Designing a nanobody against molybdopterin synthase sulfur carrier subunit

The target, the molybdopterin synthase sulfur carrier subunit from Thermoprotei: MKITILFFATLRDKFGKEKTVKLNRNSTRLIEVISKVDGLKEEIVEGGSIKKMYKILVNGINVEFLDKLDTLVRDGDEICIFPPAGGG

The starting nanobody: QVQLQESGGGLVQAGGSLRLSCAASGTISSSNYMGWYRQAPGKERELVAGINSRGRERYADSVKGRFTISRDNAKNTVYLQMNSLKPEDTAVYYCAVNIISETEFPILLSYWGQGTQVTVSS

Predicted complex (target, then binder):
Amino acid sequence: MKITILFFATLRDKFGKEKTVKLNRNSTRLIEVISKVDGLKEEIVEGGSIKKMYKILVNGINVEFLDKLDTLVRDGDEICIFPPAGGG
Amino acid sequence: QVQLQESGGGLVQAGGSLRLSCAASGTISSSNYMGWYRQAPGKERELVAGINSRGRERYADSVKGRFTISRDNAKNTVYLQMNSLKPEDTAVYYCAVNIISETEFPILLSYWGQGTQVTVSS
Repeated sequence: MKITILFFATLRDKFGKEKTVKLNRNSTRLIEVISKVDGLKEEIVEGGSIKKMYKILVNGINVEFLDKLDTLVRDGDEICIFPPAGGG
Repeated sequence: QVQLQESGGGLVQAGGSLRLSCAASGTISSSNYMGWYRQAPGKERELVAGINSRGRERYADSVKGRFTISRDNAKNTVYLQMNSLKPEDTAVYYCAVNIISETEFPILLSYWGQGTQVTVSS
């Protein structure tokens, strides 16, 4: 499967605008996708949880309304990551 | 600013159907997501269904096969067709829109409707 991660605000300085993660399986947990991008887990995860004030969307849905880091993602899913920035 | 107007809520007997609509007014970027959430008394707000600007849909497990989300991009309107309604579907239903601002420093902007009551009697 192929997952696209879009980065916003100051995360672009560290990770660029976009990363593609390719995995040889049909679905996986969000945390597994995050772990494939160097430095990303350390940036957005603390103690097994998403760091406060970070927002992660899977196909536009905030993962706080899903299973957080255990959210299942599938081929063609789009992940958006926003750092703490006081957005609306 | 974006304003959301929900319609279509009401009282319906179990097994019945309702169609919710949410029209978004104001300036909306092409990079947006529209969704329906619900909150029953004493419970946390939960996702019902969402659809992104490319038409990719996601549903809560509790509503799969019964509810269908759709959108009309020309009208900036999202719909929720609710079939085979159950008393457990009783809640206030909220429309939400997530947009990425079109500034040089893109941020996430989230807008919520005021909610529409759906009540399913047995």

The target site includes a hydrophobic strand surface (Phe8, Leu57, Cys80, Phe82), a loop (Asn59, Gly60, Ile61), a helix (Phe65, Leu66) and a largely charged stretch from Arg74 to Glu78. Residues are numbered sequentially along each chain, and all mutations are in the binder. Every structure and every change in binding described here is computed rather than measured. The starting design is the first running best.

What does leucine in place of Asn52 do, given that this CDR2 asparagine only grazes the target's Asn59?

Prediction: The calculation disfavors it. Leucine rests against Asn59 and binder Arg54 gains a salt bridge to target Glu78, but binder Arg56 leaves target Gly76. A nonpolar group may suit this polar edge poorly.

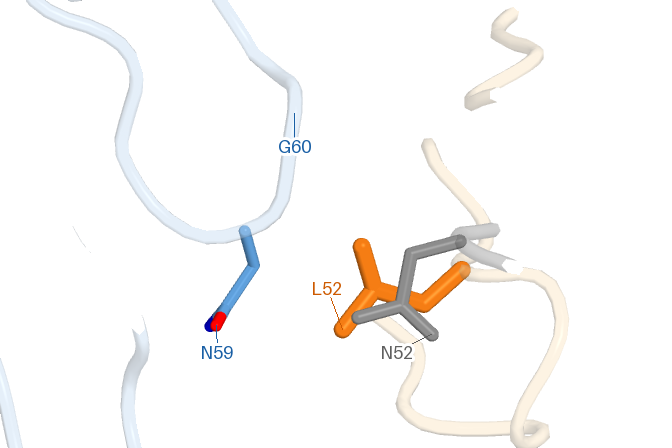
Leucine in place of Asn52 near target Asn59 and Gly60, with the old side chain gray, the new one orange and target residues blue. These views use one predicted model apiece and draw its polar contacts as dashes; a bond that most other predictions lack is treated as absent in the text.

Binder Ser110, in CDR3, has no lasting contact with the target. What follows from arginine in its place?

Prediction: Binding is expected to weaken sharply. The calculation finds no reliable placement for the nanobody, so no contacts are available to explain why.

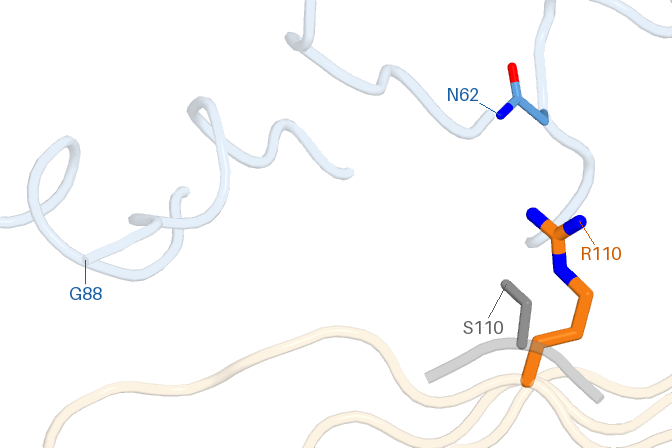
Arginine in place of Ser110, with target Asn62 and Gly88.

The next step pairs arginine in place of Ser110 with threonine in place of Leu108, a CDR3 residue lying against target Leu57 and Phe82. How does the pair fare?

Prediction: It is strongly disfavored by the calculation, and the binding geometry is again uncertain. Since the arginine alone does similar harm, the threonine's share is unknown.

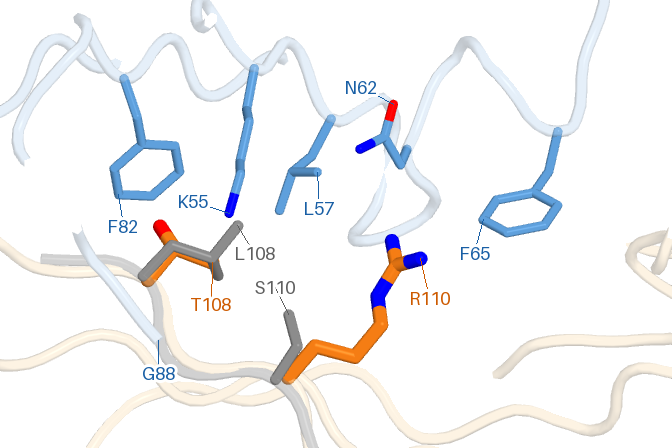
Threonine in place of Leu108 and arginine in place of Ser110, overlaid on the earlier design's pose, with target Lys55, Leu57, Asn62, Phe65 and Phe82.

Ile107 in CDR3 just brushes target Phe82. What happens with serine in its place?

Prediction: Computed binding is essentially unchanged, and the mutation is not kept. Serine also brushes Phe82, while binder Glu102 gains a salt bridge to target Arg12 and binder Arg56 loses target Gly76. The isoleucine apparently contributes little.

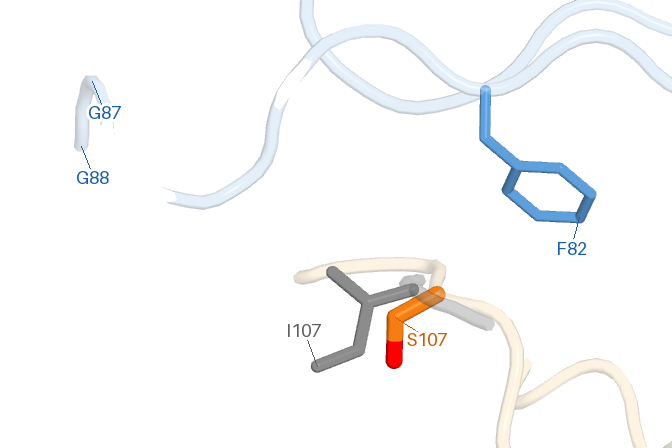
Serine in place of Ile107, with target Phe82, Gly87 and Gly88.

What about glycine in place of Ser110, the CDR3 serine with no steady partner?

Prediction: Modelled binding stays about level, and serine is retained. Glycine finds no partner either. The hydroxyl seems dispensable, which suggests that arginine's trouble here comes from its bulk or charge.

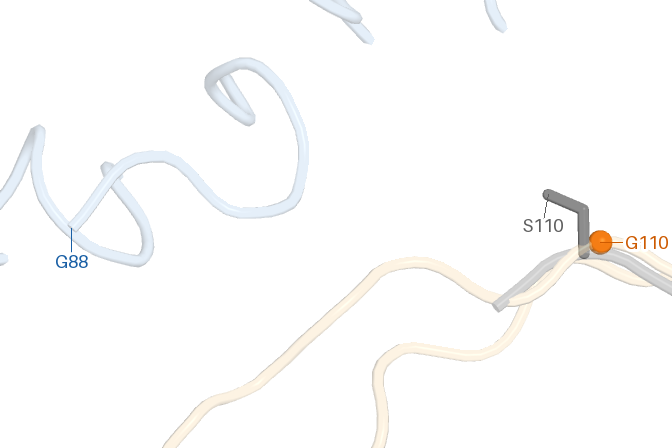
Glycine in place of Ser110, with target Gly88.

Ile100 in CDR3 sits against target Phe8 and Phe82. How does phenylalanine in its place compare?

Prediction: It is predicted to destabilize the complex. The ring keeps both partners and also reaches target Leu57 and Cys80, so the contacts alone do not explain the loss. A rigid, flat side chain may touch more of this surface yet fit it less comfortably.

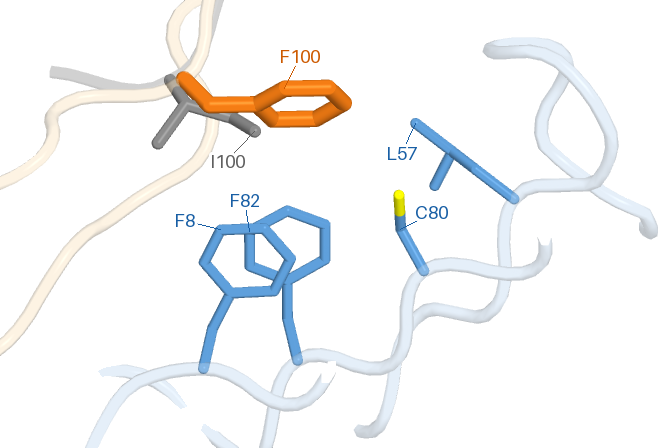
Phenylalanine in place of Ile100, with target Phe8, Leu57, Cys80 and Phe82.

Arg56 in CDR2 lies along the target's Asn59 and Gly76, hydrogen-bonds to its Asp75 backbone and forms a salt bridge with its Asp77. What does alanine in place of Arg56 do?

Prediction: Expected binding is reduced. Alanine holds none of these contacts, which probably accounts for the loss. Elsewhere, binder Arg54 pairs with target Glu78, and binder Lys64 approaches the like-charged target Arg74.

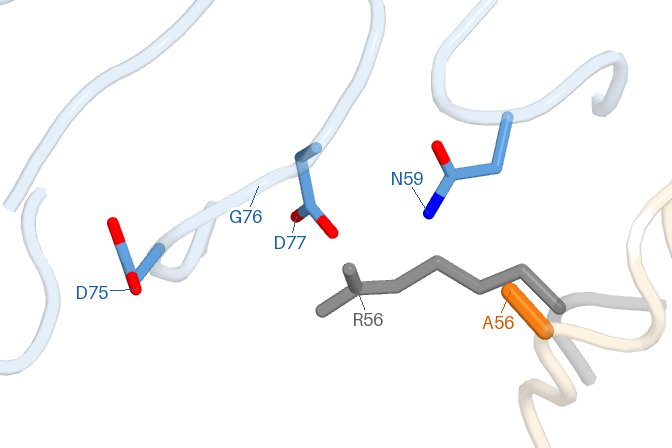
Alanine in place of Arg56, with target Asn59, Asp75, Gly76 and Asp77.

What is the effect of aspartate in place of Leu108, which covers target Leu57 and Phe82?

Prediction: The mutation is predicted to weaken binding. No trustworthy arrangement of the complex emerges, but a plausible reason is the cost of stripping water from a carboxylate to set it against hydrophobic side chains.

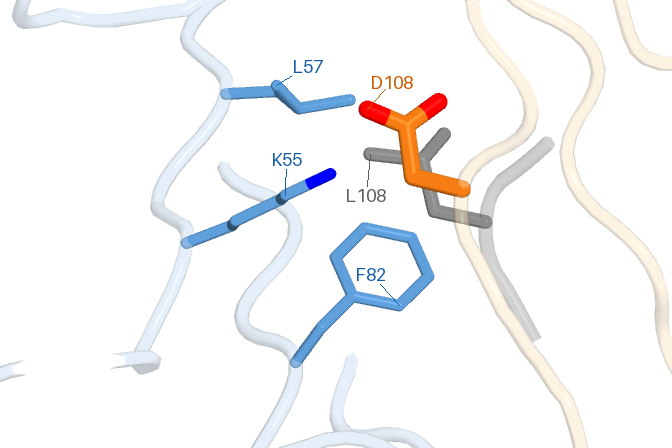
Aspartate in place of Leu108, with target Lys55, Leu57 and Phe82.

How does the design respond to tyrosine in place of Ile107, which only skims target Phe82?

Prediction: The calculation favors it, and it becomes the running best. Tyrosine lies against target Phe8, Ala9 and Phe82, its broad ring probably covering surface that isoleucine leaves open. Binder Glu102 now touches target Phe8 and makes a backbone hydrogen bond to target Arg12, and binder Phe105 meets target Gly86.

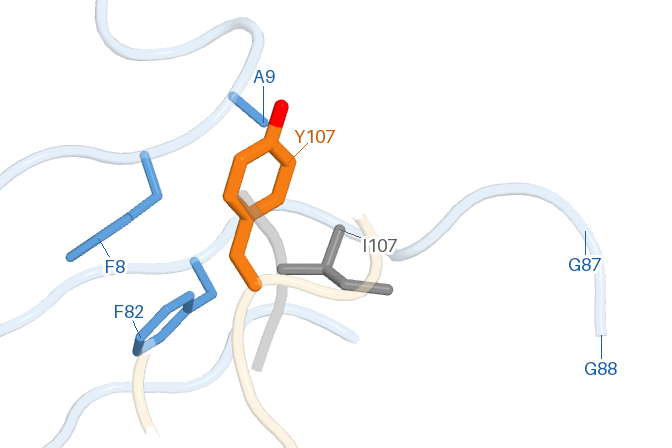
Tyrosine in place of Ile107, with target Phe8, Ala9 and Phe82.

In this running best, binder Arg56 engages target Asp75, Gly76 and Asp77, and binder Ile100 touches target Phe8, Leu57 and Phe82. What comes of tyrosine in place of Arg56 together with arginine in place of Ile100?

Prediction: The pair is predicted to destabilize the complex. Tyr56 only grazes target Asn59 and Gly76. Arg100 contacts target Phe8, Cys80 and Phe82 and forms a salt bridge with Glu78, while binder Phe105 loses target Gly86. The new bridge seems not to repay the losses, though either mutation could be responsible.

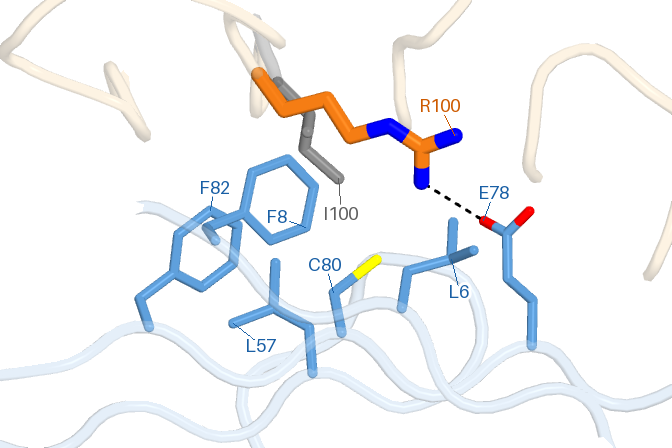
Arginine in place of Ile100, with target Phe8, Leu57, Glu78, Cys80 and Phe82.

Tyr33 in CDR1 rests on target Asn59, Gly60 and Ile61, and Phe105 in CDR3 on target Ala85 and Gly86. What do tryptophan in place of Tyr33 and leucine in place of Phe105 do together?

Prediction: Computed binding is reduced. Tryptophan keeps Gly60 and Ile61 and hydrogen-bonds to the Asn59 backbone, but leucine has no steady hold on the target. The cause may be that lost contact, the larger ring, or both.

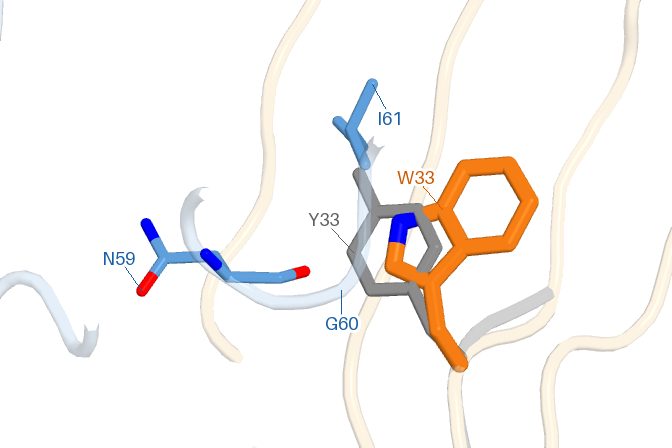
Tryptophan in place of Tyr33, with target Asn59, Gly60 and Ile61.

Another step puts phenylalanine in place of Tyr33, against that same Asn59 to Ile61 target loop, and arginine in place of Glu104, a CDR3 residue without a steady contact. What results?

Prediction: The pair is predicted to stabilize the complex, and both mutations join the running best. Phe33 keeps target Gly60 and Ile61 but not Asn59, Arg104 finds no partner, and binder Phe105 loses target Gly86. These contacts do not explain the gain. Shedding a hydroxyl that is costly to bury could help, as could the change in charge.

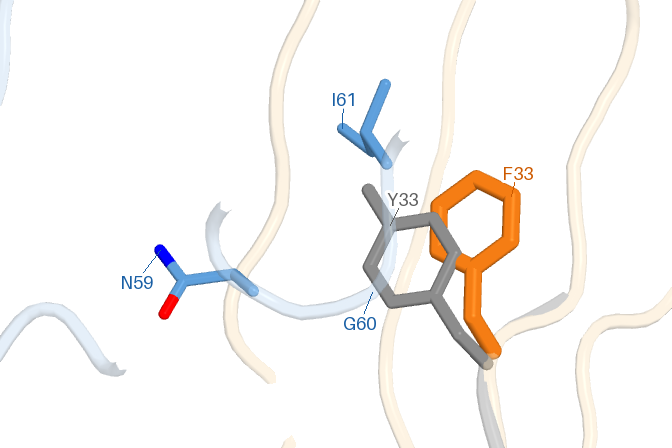
Phenylalanine in place of Tyr33, with target Asn59, Gly60 and Ile61.

Arg58 in CDR2 leans on the target's Ile61 and Leu66 and hydrogen-bonds to its Leu72 backbone. How does valine in place of Arg58 fare?

Prediction: It is expected to weaken binding. Valine keeps only Ile61, and binder Arg56 slips off target Gly76. The side chain is probably too short to span this patch.

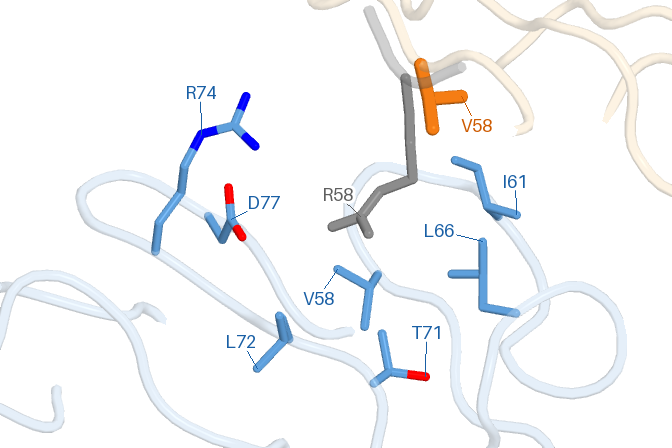
Valine in place of Arg58, with target Ile61, Leu66, Leu72 and Arg74.

Binder Tyr107 spans target Phe8, Ala9 and Phe82. What does glutamate in its place do?

Prediction: Modelled binding is greatly reduced. Only a glancing contact with Phe82 remains. Glutamate likely both forfeits the ring's packing and brings a charge to a nonpolar surface.

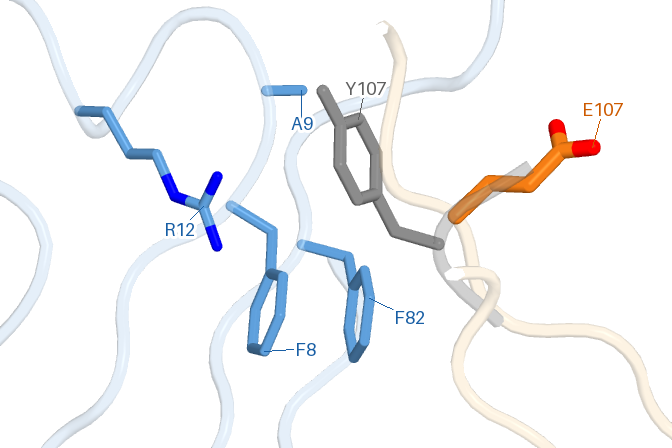
Glutamate in place of Tyr107, with target Phe8, Ala9, Arg12 and Phe82.

What about histidine in place of Tyr107, on the same patch, combined with serine in place of Asn52, which lightly touches target Asn59?

Prediction: The calculation strongly disfavors the pair. Serine still skims Asn59, whereas histidine retains just a light touch on target Phe82. Binder Pro106 gains contact with target Phe8 as binder Glu102 loses it. The smaller, more polar ring is the likelier cause, though the step does not isolate it.

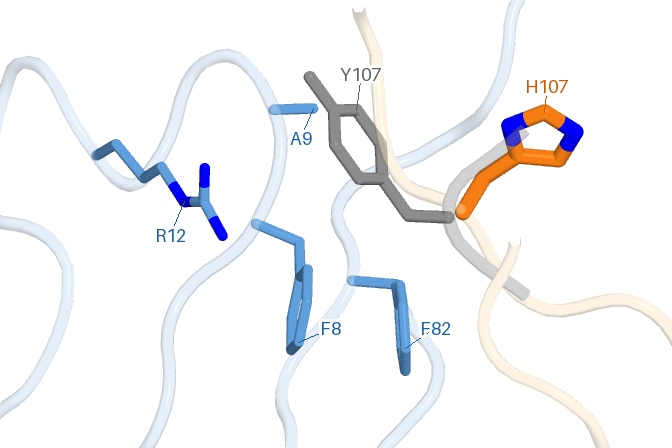
Histidine in place of Tyr107, with target Phe8, Ala9, Arg12 and Phe82.

What follows from tyrosine in place of Arg58, whose target partners are Ile61, Leu66 and the Leu72 backbone?

Prediction: Computed binding is improved, giving a new running best. Tyrosine keeps Ile61 and Leu66 without the hydrogen bond. Binder Asn52 now hydrogen-bonds to the target's Asn59 backbone, while binder Arg56 loses target Gly76. Set beside valine, this suggests that reaching both hydrophobic residues matters more than bonding to Leu72. Removing a positive charge near target Arg74 may also help.

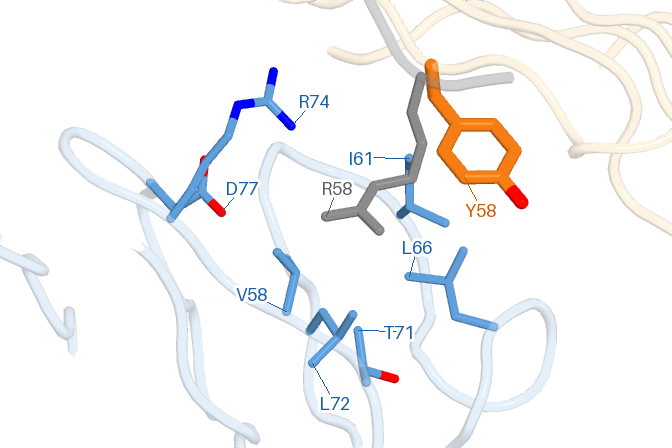
Tyrosine in place of Arg58, with target Ile61, Leu66, Leu72 and Arg74.

Binder Ile100 nestles against target Phe8, Leu57 and Phe82. What does its isomer leucine do in its place?

Prediction: It is predicted to destabilize the complex severely. Leucine keeps both phenylalanines but loses Leu57, and binder Asn52 loses its hydrogen bond to target Asn59. As size and polarity hardly change, the position of the branch probably matters.

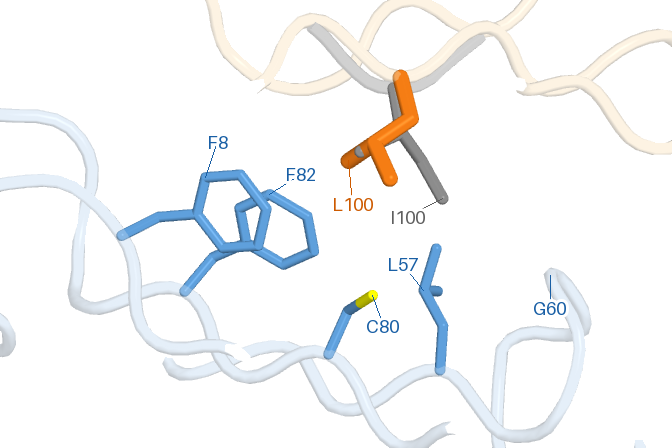
Leucine in place of Ile100, with target Phe8, Leu57, Cys80 and Phe82.

The best design overall carries phenylalanine in place of Tyr33, tyrosine in place of Arg58, arginine in place of Glu104 and tyrosine in place of Ile107. Its predicted binding is far better than that of the starting design, and its interface is modelled with confidence.

Its sequence: QVQLQESGGGLVQAGGSLRLSCAASGTISSSNFMGWYRQAPGKERELVAGINSRGREYYADSVKGRFTISRDNAKNTVYLQMNSLKPEDTAVYYCAVNIISETRFPYLLSYWGQGTQVTVSS

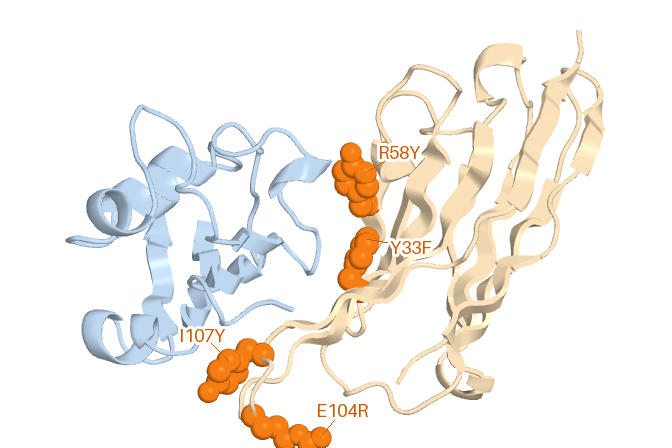
The whole final complex, with the target pale blue, the binder pale orange and the side chains that differ from the start as orange spheres.

The predictions favor a binder that covers the target's Phe8, Leu57 and Phe82 with well-fitted hydrophobic side chains from CDR3. That means tyrosine's large ring at 107, leucine rather than aspartate at 108, and specifically isoleucine at 100. Over the target's Gly60, Ile61 and Leu66 they favor aromatic rings: tyrosine at binder position 58 and phenylalanine at 33, the latter tested only alongside Arg104.

At the polar edge they favor keeping binder Arg56 for target Asp75 and Asp77, and binder Asn52 for the target's Asn59 backbone. The final model also sets framework Tyr37 and Trp112 on target Phe65, framework Leu47 on target Ile61, binder Asn98 on the target's Gly60 backbone and binder Arg54 against target Glu78, though no step tests these.

The calculations argue against acidic residues at binder positions 107 and 108, arginine at 110, short side chains at 56 and 58, and even a conservative swap at 100. An added contact or salt bridge does not by itself improve predicted binding, which appears to depend more on shape and polarity matching the surface beneath.